# Mutating a minibinder against a Uma2 family endonuclease

The target is a Uma2 family endonuclease from Bacteroidota.

Target sequence: MPGKNHNRIQHRLNVELAKRYDQQYDFLPEQDLELPTGRAVPDLAIYPNLTYDWMKDTVRMTDPPLTTIEILSPRQALTDLTDKIQAVYFPAGVKSCWIVIPPLQTVHILTPDQPIATFTSGLITDPATGISLNLEGIFK

Starting binder: MKYTKEEIEELFRIVKELIKLFEGEARNSEIKKLVEDAEKELAEMYKNGASYERIKKFINRFLEKFKKAKEQ

The predicted pose of the binder on its target:
């Protein structure tokens, strides 16, 4: 169950990402995924701009997002997120996965083939996509 | 204003799990030693009841050391 801090960070992520990338990417919060490797609901799913037919909704996306963002909730194990990344997201073709750790105010970006990119301040840059934002904009 | 014992213990759990995540990144002896040293220091901090501020400084220092080691 997400708490106030979790929900604030989700809001801040959408604000900061949309300011820079709304013309290139869609940021779908709480998007239910039905990937060949399993079901999951990331806190944020990032897709290249999609097309929409407002009469025809897709409840469960079967195409993998480019990137997922997961915000660690109170009492949630970090291995719950890393297991999902390794078993569900990466095998389905997700290019990068962010883990946000609110009590530490850190962001960690995982990719299938590179060491974890860790950010404690300043500019976050996703090494797989080049998507970037200032970390301080998330924790406010 | 102070954090409860339960909140600090949750922080220790999170930091321990994060350091453990980097154990999987230990491709060379330098990174392996960084992880081993960090686990020992965290255990001492837990025994000594370290504050939130001290734990946060510790993990930030560990992450910076890891970042420098991987740039080699």
């Amino acid at each position: 169950m997400p708490g106030k801090n979790h929900n604030r960070i989700q809001h801040r992520l959408n604000v900061e990402l949309a300011k820079r990338y709304d013309q290139q990417y869609d940021f779908l919060p709480e998007q239910d995924l039905e990937l060949p490797t399993g079901r999951a609901v990331p806190d944020l799913a990032i897709y290249p701009n999609l097309t929409y037919d407002w009469m025809k909704d897709t409840v469960r996306m079967t195409d993998p997002p480019l990137t997922t963002i997961e915000i660690l909730s109170p009492r949630q194990a970090l291995t719950d997120l890393t297991d999902k990344i390794q078993a569900v997201y990466f095998p389905a073709g997700v290019k990068s996965c962010w883990i946000v750790i609110p009590p530490l105010q850190t962001v960690h970006i995982l990719t299938p083939d590179q060491p974890i990119a860790t950010f404690t301040s300043g500019l976050i840059t996703d090494p797989a996509t080049g998507i970037s934002l200032n970390l301080e904009g998330i924790f406010k | 204003m102070k954090y409860t014992k339960e909140e600090i213990e949750e922080l220790f759990r999170i930091v321990k799990e994060l350091i453990k995540l980097f154990e999987g990144e230990a491709r060379n002896s330098e990174i392996k030693k960084l992880v081993e040293d960090a686990e020992k220091e965290l255990a001492e901090m837990y025994k000594n009841g370290a504050s939130y501020e001290r734990i946060k400084k510790f993990i930030n220092r560990f992450l910076e050391k890891f970042k420098k080691a991987k740039e080699q």

Every structure and binding outcome here is a computed prediction, with no experiment behind it.

## E10K and E17F

Problem: In binder helix 1, Glu10 and Glu17 contact target Arg75 and Leu78 respectively, hydrogen-bonding to their backbones. Would swapping in this mutant improve predicted binding?

Solution: No, it is a large setback. Binder Lys10 bonds to the backbone of target Pro74 and Gln76, while binder Phe17 lies against target Leu78, Thr79 and Thr82 without a hydrogen bond. Exposed backbone probably needs a polar partner, which a phenyl ring cannot supply.

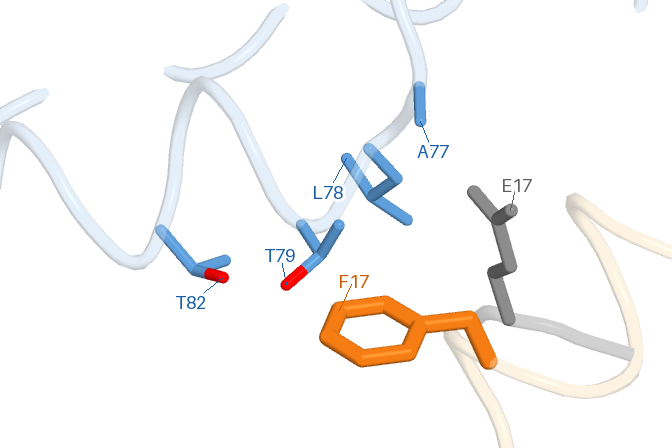
E17F beside target Ala77, Leu78, Thr79 and Thr82, with the old side chain gray, the new one orange and the target blue. Throughout, dashed lines are the polar contacts of just the one model drawn; only those that persist from model to model count as bonds in the text.

## E25F and S29P

Problem: Binder Glu25, in helix 1, touches target Ile116 and bonds to its backbone; Ser29, in helix 2, has no stable contact. Does this pair favour or disfavour predicted binding?

Solution: Neither, it seems. Binder Phe25 rests on target Pro115 and Ile116, perhaps making up for the lost bond with nonpolar contact. Binder Pro29 stays clear.

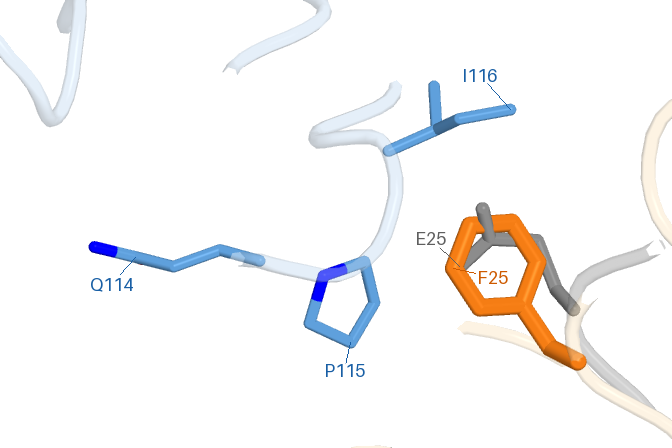
E25F beside target Gln114, Pro115 and Ile116.

## Y52F and K70Q

Problem: In binder helix 3, Tyr52 bonds to the backbone of target Pro103, while Lys70 touches target Pro115 and bonds to the Ile116 backbone. Would these mutations leave predicted binding unaffected?

Solution: Yes, essentially. Both replacements only graze the target, but binder Lys56 gains a bond to the target Leu104 backbone. The original bonds appear dispensable or replaceable.

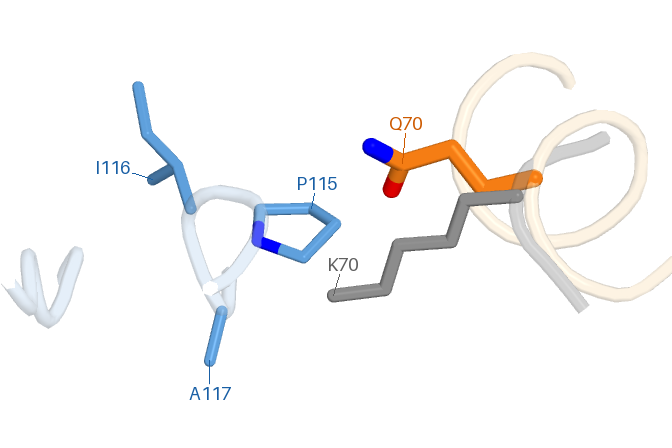
K70Q beside target Pro115, Ile116 and Ala117.

## E7D and I19L

Problem: Neither Glu7 nor Ile19, in binder helix 1, keeps contact with the target. Does this mutant cost any predicted binding?

Solution: No, binding holds. The replacements also stay off the interface and keep similar chemistry, which probably explains the tolerance.

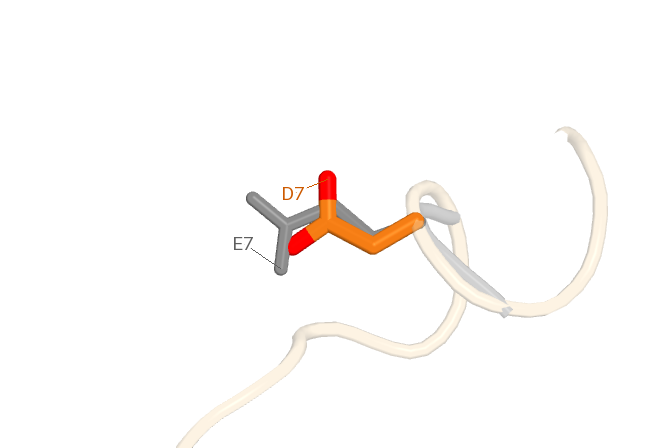
E7D, with no target residue close enough to draw.

## E10H and I59V

Problem: Binder Glu10 holds target Arg75, and Ile59, in helix 3, leans on target Leu104. Would this mutant be predicted to improve on the best design so far?

Solution: No, it is a lateral change. Binder His10 bonds to the target Pro74 backbone, and binder Val59 still reaches target Leu104. Each seems to preserve the old residue's role.

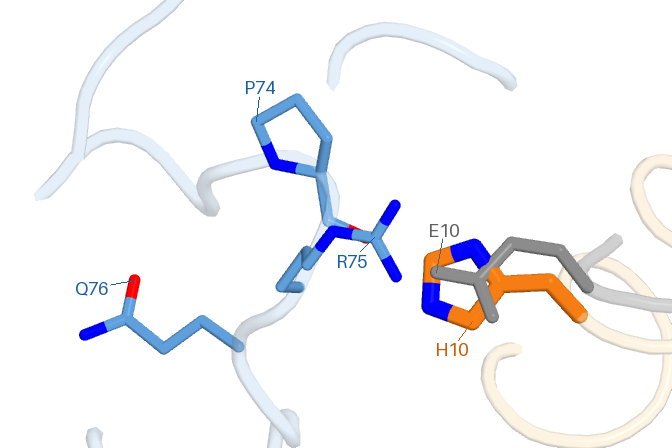
E10H beside target Pro74, Arg75 and Gln76.

## E17R and E25G

Problem: Binder Glu17 and Glu25 bond to the backbones of target Leu78 and Ile116, respectively. Do these mutations favour or disfavour predicted binding?

Solution: They strongly disfavour it. The mutant has no reliable modelled placement, so its contacts are unknown. Charge reversal at 17 or a helix-loosening glycine at 25 could be responsible.

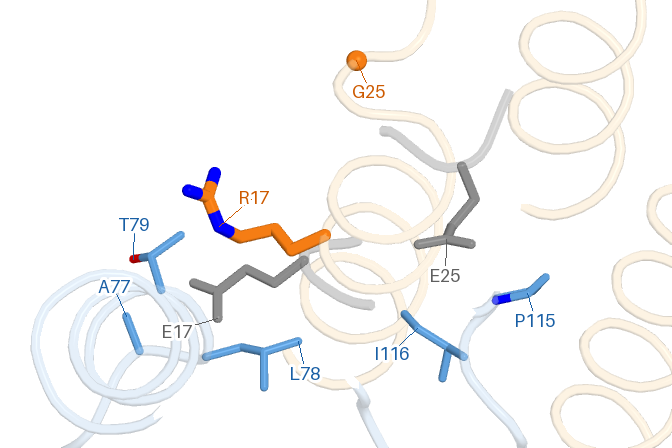
E17R and E25G with target Ala77, Leu78, Thr79, Pro115 and Ile116.

## L18V and K56V

Problem: Leu18, in binder helix 1, nestles against target Leu78, Ile101 and His108; Lys56, in helix 3, touches target Leu104 and Gln105. Would predicted binding be unaffected?

Solution: No, it would drop. Binder Val18 only brushes its neighbours, Val56 loses contact, and Leu11 and Val15 leave target Leu104. Valine may be too short at either position.

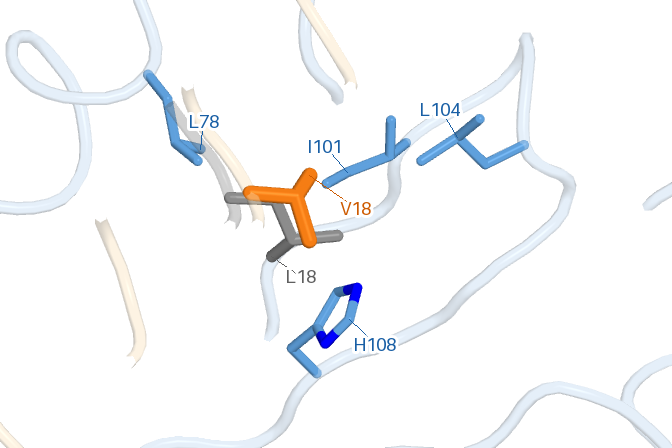
L18V beside target Leu78, Ile101, Leu104 and His108.

## L18A and F22M

Problem: Binder Leu18 meets target Leu78, Ile101 and His108, while Phe22, a helical turn along, touches target Ile116. Does this pair cost any predicted binding?

Solution: Yes, binding is lost. The binder shifts, putting Ala18 on target Ile101 and Leu104, and Met22 on target His108 and Thr118. Binder Leu11 and Val15 again leave target Leu104, suggesting that leucine at 18 helps seat the helix.

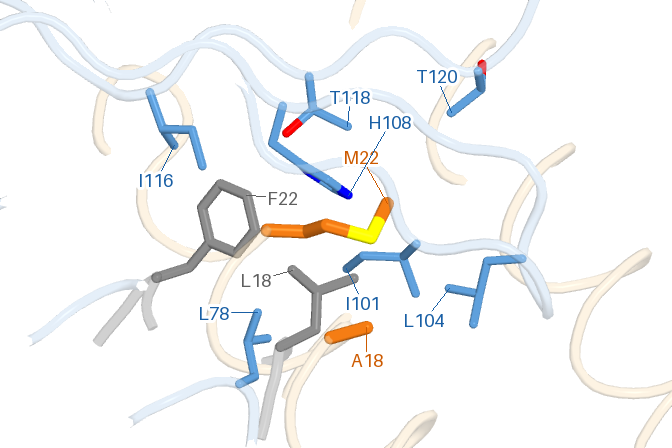
L18A and F22M with target Leu78, Ile101, Leu104, His108, Ile116, Thr118 and Thr120.

## F22W and K70Y

Problem: Binder Phe22 touches target Ile116, and binder Lys70 meets target Pro115 and the Ile116 backbone. Would swapping in these aromatics improve predicted binding?

Solution: No, it is a large setback. Binder Trp22 reaches target Ile116 and Thr118; binder Tyr70 keeps only target Pro115. Losing the backbone bond was tolerated in the K70Q mutant, so excess bulk is a likelier cause.

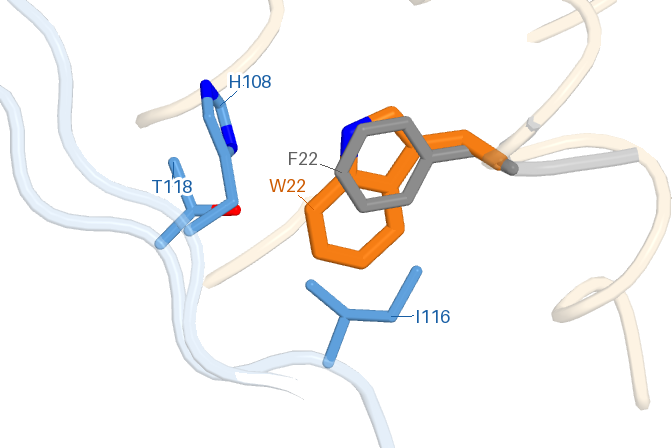
F22W beside target His108, Ile116 and Thr118.

## L18Y and L63I

Problem: Binder Leu18 touches target Leu78, Ile101 and His108; Leu63, in helix 3, covers target His108, Thr118 and Thr120. Does this mutant favour or disfavour predicted binding?

Solution: It strongly disfavours it. Binder Tyr18 hydrogen-bonds to target His108, but Ile63 loses that histidine, Leu11 and Val15 leave target Leu104, and Phe22 leaves target Ile116. The new bond apparently cannot repay a disturbed fit.

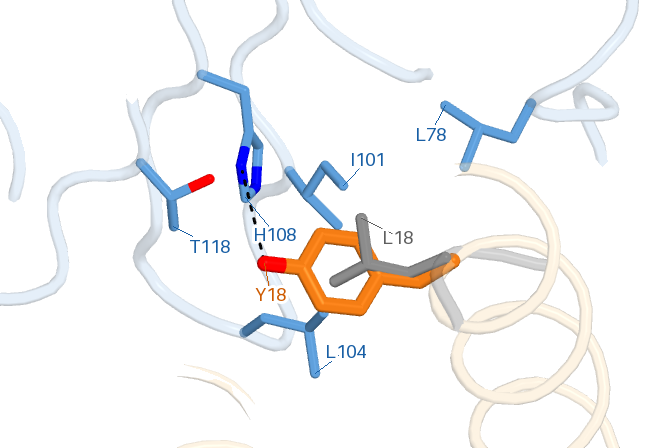
L18Y beside target Leu78, Ile101, Leu104, His108 and Thr118.

## F22I and N60V

Problem: Binder Phe22 rests on target Ile116, and Asn60, in helix 3, skims target Thr106 and Thr120. Would these mutations leave predicted binding unaffected?

Solution: No, it would rise, and this becomes the best design so far. Binder Ile22 only grazes the target, but Val60 settles on target Thr120 and binder Phe66 gains target Ile116 and Thr118. The smaller residue 22 may make room for Phe66, while valine may suit threonine's methyl group; neither mutation is tested alone.

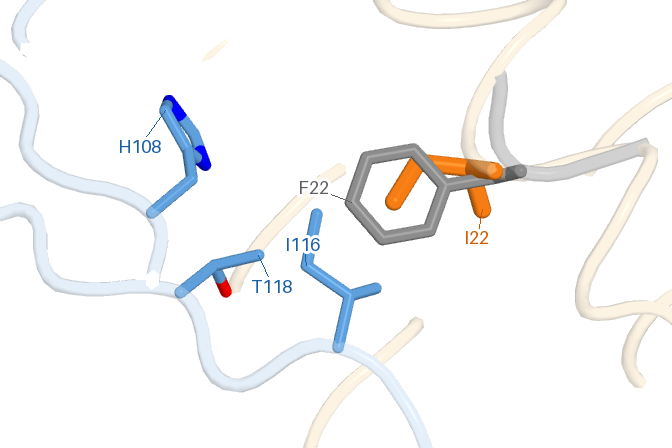
F22I beside target His108, Ile116 and Thr118.

## E53N and E71A

Problem: Glu53 and Glu71, in binder helix 3, have no lasting target contact. Does removing their charges cost any predicted binding?

Solution: No, binding holds. Neither replacement engages the target, so these charges probably matter little.

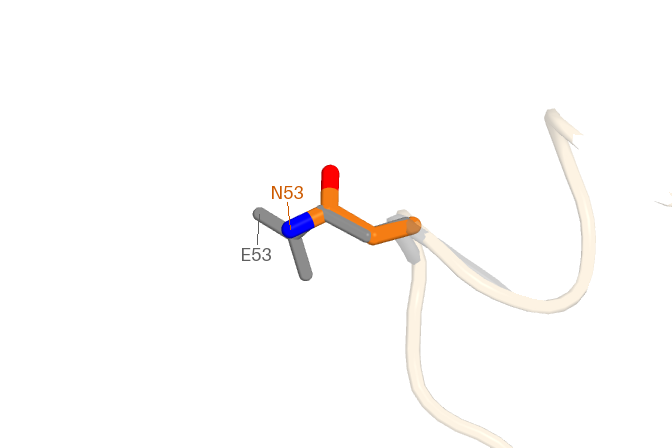
E53N, with no target residue close enough to draw.

## L11A and F66L

Problem: Leu11, in binder helix 1, touches target Leu104, and Phe66, in helix 3, covers target Ile116 and Thr118. Would this mutant be predicted to beat the best design so far?

Solution: No, it is a large setback. Both smaller residues lose contact, and binder Leu63 slips off target His108. One or both nonpolar patches probably need the larger side chain.

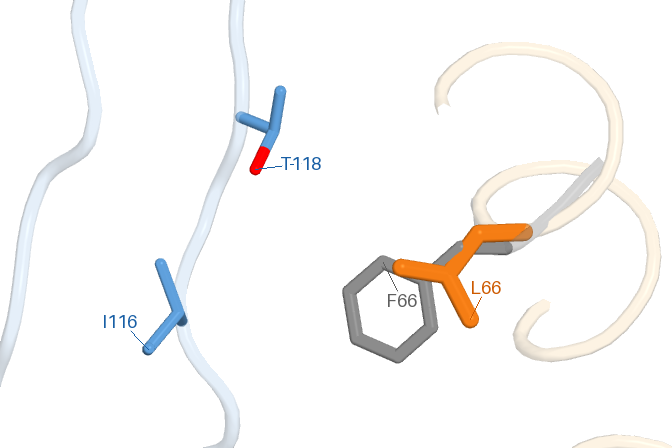
F66L with target Ile116 and Thr118.

## E25K and Y52L

Problem: Binder Glu25 touches target Pro115 and Ile116, bonding to the latter's backbone; binder Tyr52 bonds to the target Pro103 backbone. Does this pair favour or disfavour predicted binding?

Solution: It strongly disfavours it. Binder Lys25 disengages, Leu52 moves onto target Leu104, and Leu18 loses target Leu78 and Ile101. Phenylalanine was tolerated at both positions, so lysine's charge or the missing ring at 52 may matter more than the lost bonds.

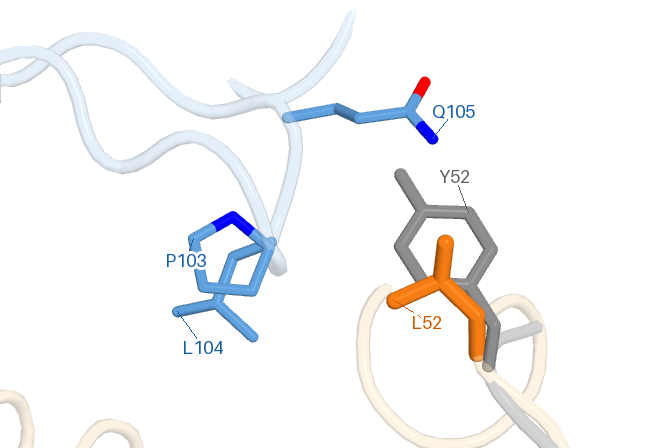
Y52L beside target Pro103, Leu104 and Gln105, with the old binder laid onto the new pose.

## R27W and V60M

Problem: Arg27, in a binder loop, brushes target Pro115, and binder Val60 sits on target Thr120. Would predicted binding be unaffected?

Solution: No, it would drop sharply. Binder Trp27 finds no partner, and Met60 keeps target Thr120. Farther away, binder Glu10 and Arg13 lose their backbone bonds to target Arg75 and Gln76. The local contacts do not explain the drop.

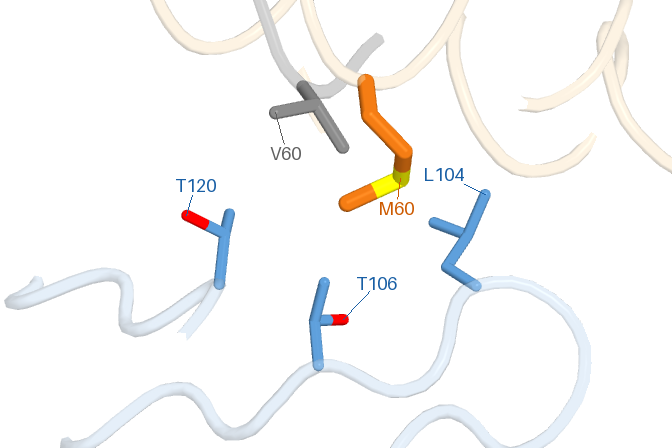
V60M beside target Leu104, Thr106 and Thr120.

## E25L and L63F

Problem: Binder Glu25 holds target Pro115 and Ile116, while binder Leu63 spans target His108, Thr118 and Thr120. Does this mutant cost any predicted binding?

Solution: Yes, a great deal. Binder Leu25 keeps target Ile116 without the hydrogen bond, Phe63 loses target Thr120, and Ile14 no longer lies on target Leu104. A rigid ring at 63 may fit the target's strands poorly, though either mutation could be responsible.

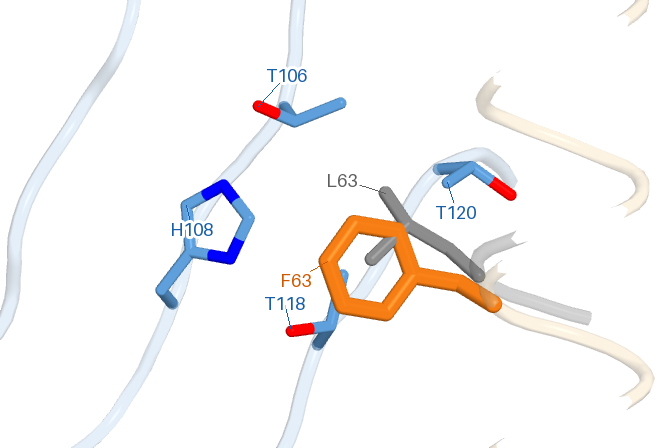
L63F beside target Thr106, His108, Thr118 and Thr120.

## L21M and E25F

Problem: Leu21, in binder helix 1, touches target Leu78, Thr82 and Ile116, and binder Glu25 holds target Pro115 and Ile116. Would swapping in this mutant improve predicted binding?

Solution: Yes, and it becomes the best design so far. Binder Met21 additionally reaches target His108. Binder Phe25 lies against target Thr82, Gln86, Leu110 and Ile116, with a backbone-to-backbone bond to Ile116, and binder Arg27 gains target Asp113 and Gln114. The ring appears to fill a site between the target's helix and strands. E25F made no difference alongside S29P, so it probably depends on its neighbours.

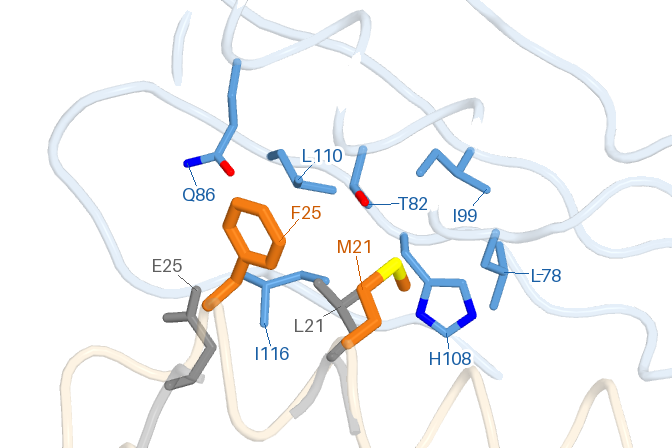
E25F and L21M with target Leu78, Thr82, Gln86, Ile99, His108, Leu110 and Ile116.

## M21L and R27P

Problem: Binder Met21 touches target Leu78, Thr82, His108 and Ile116, while binder Arg27 lies along target Asp113, Gln114 and Pro115. Does this pair favour or disfavour predicted binding?

Solution: It disfavours it. Binder Leu21 misses target His108, and Pro27 leaves the target loop. Long, flexible side chains may suit both sites, but their contributions cannot be separated.

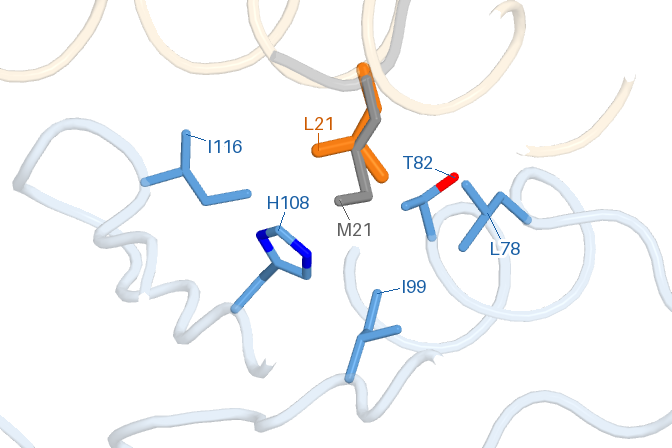
M21L beside target Leu78, Thr82, Ile99, His108 and Ile116.

## The overall best design

The best design carries F22I, N60V, L21M and E25F. It is predicted to bind far better than the start, with a confidently modelled interface.

Final binder: MKYTKEEIEELFRIVKELIKMIEGFARNSEIKKLVEDAEKELAEMYKNGASYERIKKFIVRFLEKFKKAKEQ

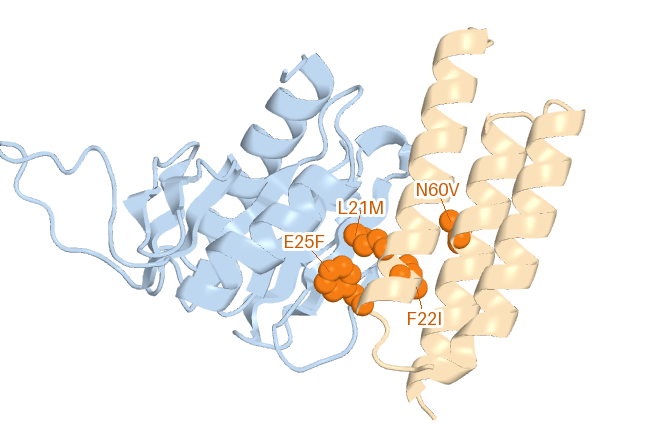
The final complex, with the target pale blue, the binder pale orange and side chains that differ from the start as orange spheres.

## What this target wants

The predictions favour a broad nonpolar face on binder helices 1 and 3, though paired mutations leave individual credit uncertain. Binder Leu11, Ile14, Val15 and Ile59 surround target Leu104, while Leu18 fits against target Ile101 and His108. Flexible Met21 and aromatic Phe25 bridge the target's helix and strands, with a modest isoleucine at 22. Binder Val60, Leu63 and Phe66 cover the stretch from target Ile116 to Thr120.

At the edges, the predictions favour polar side chains: binder Glu10, Arg13 and Glu17 bond to the target backbone from Arg75 to Leu78, and binder Arg27 follows the target Asp113 loop. Histidine at binder position 10, phenylalanine at 52 and glutamine at 70 appear tolerable.

The predictions argue against resizing binder Leu18, reshaping Leu63, shrinking Leu11 and Phe66 together, or replacing Glu17 or Arg27. Bulky aromatics at 22 and 70, and glycine, lysine or leucine at 25, also appear only in mutants predicted to bind much more weakly.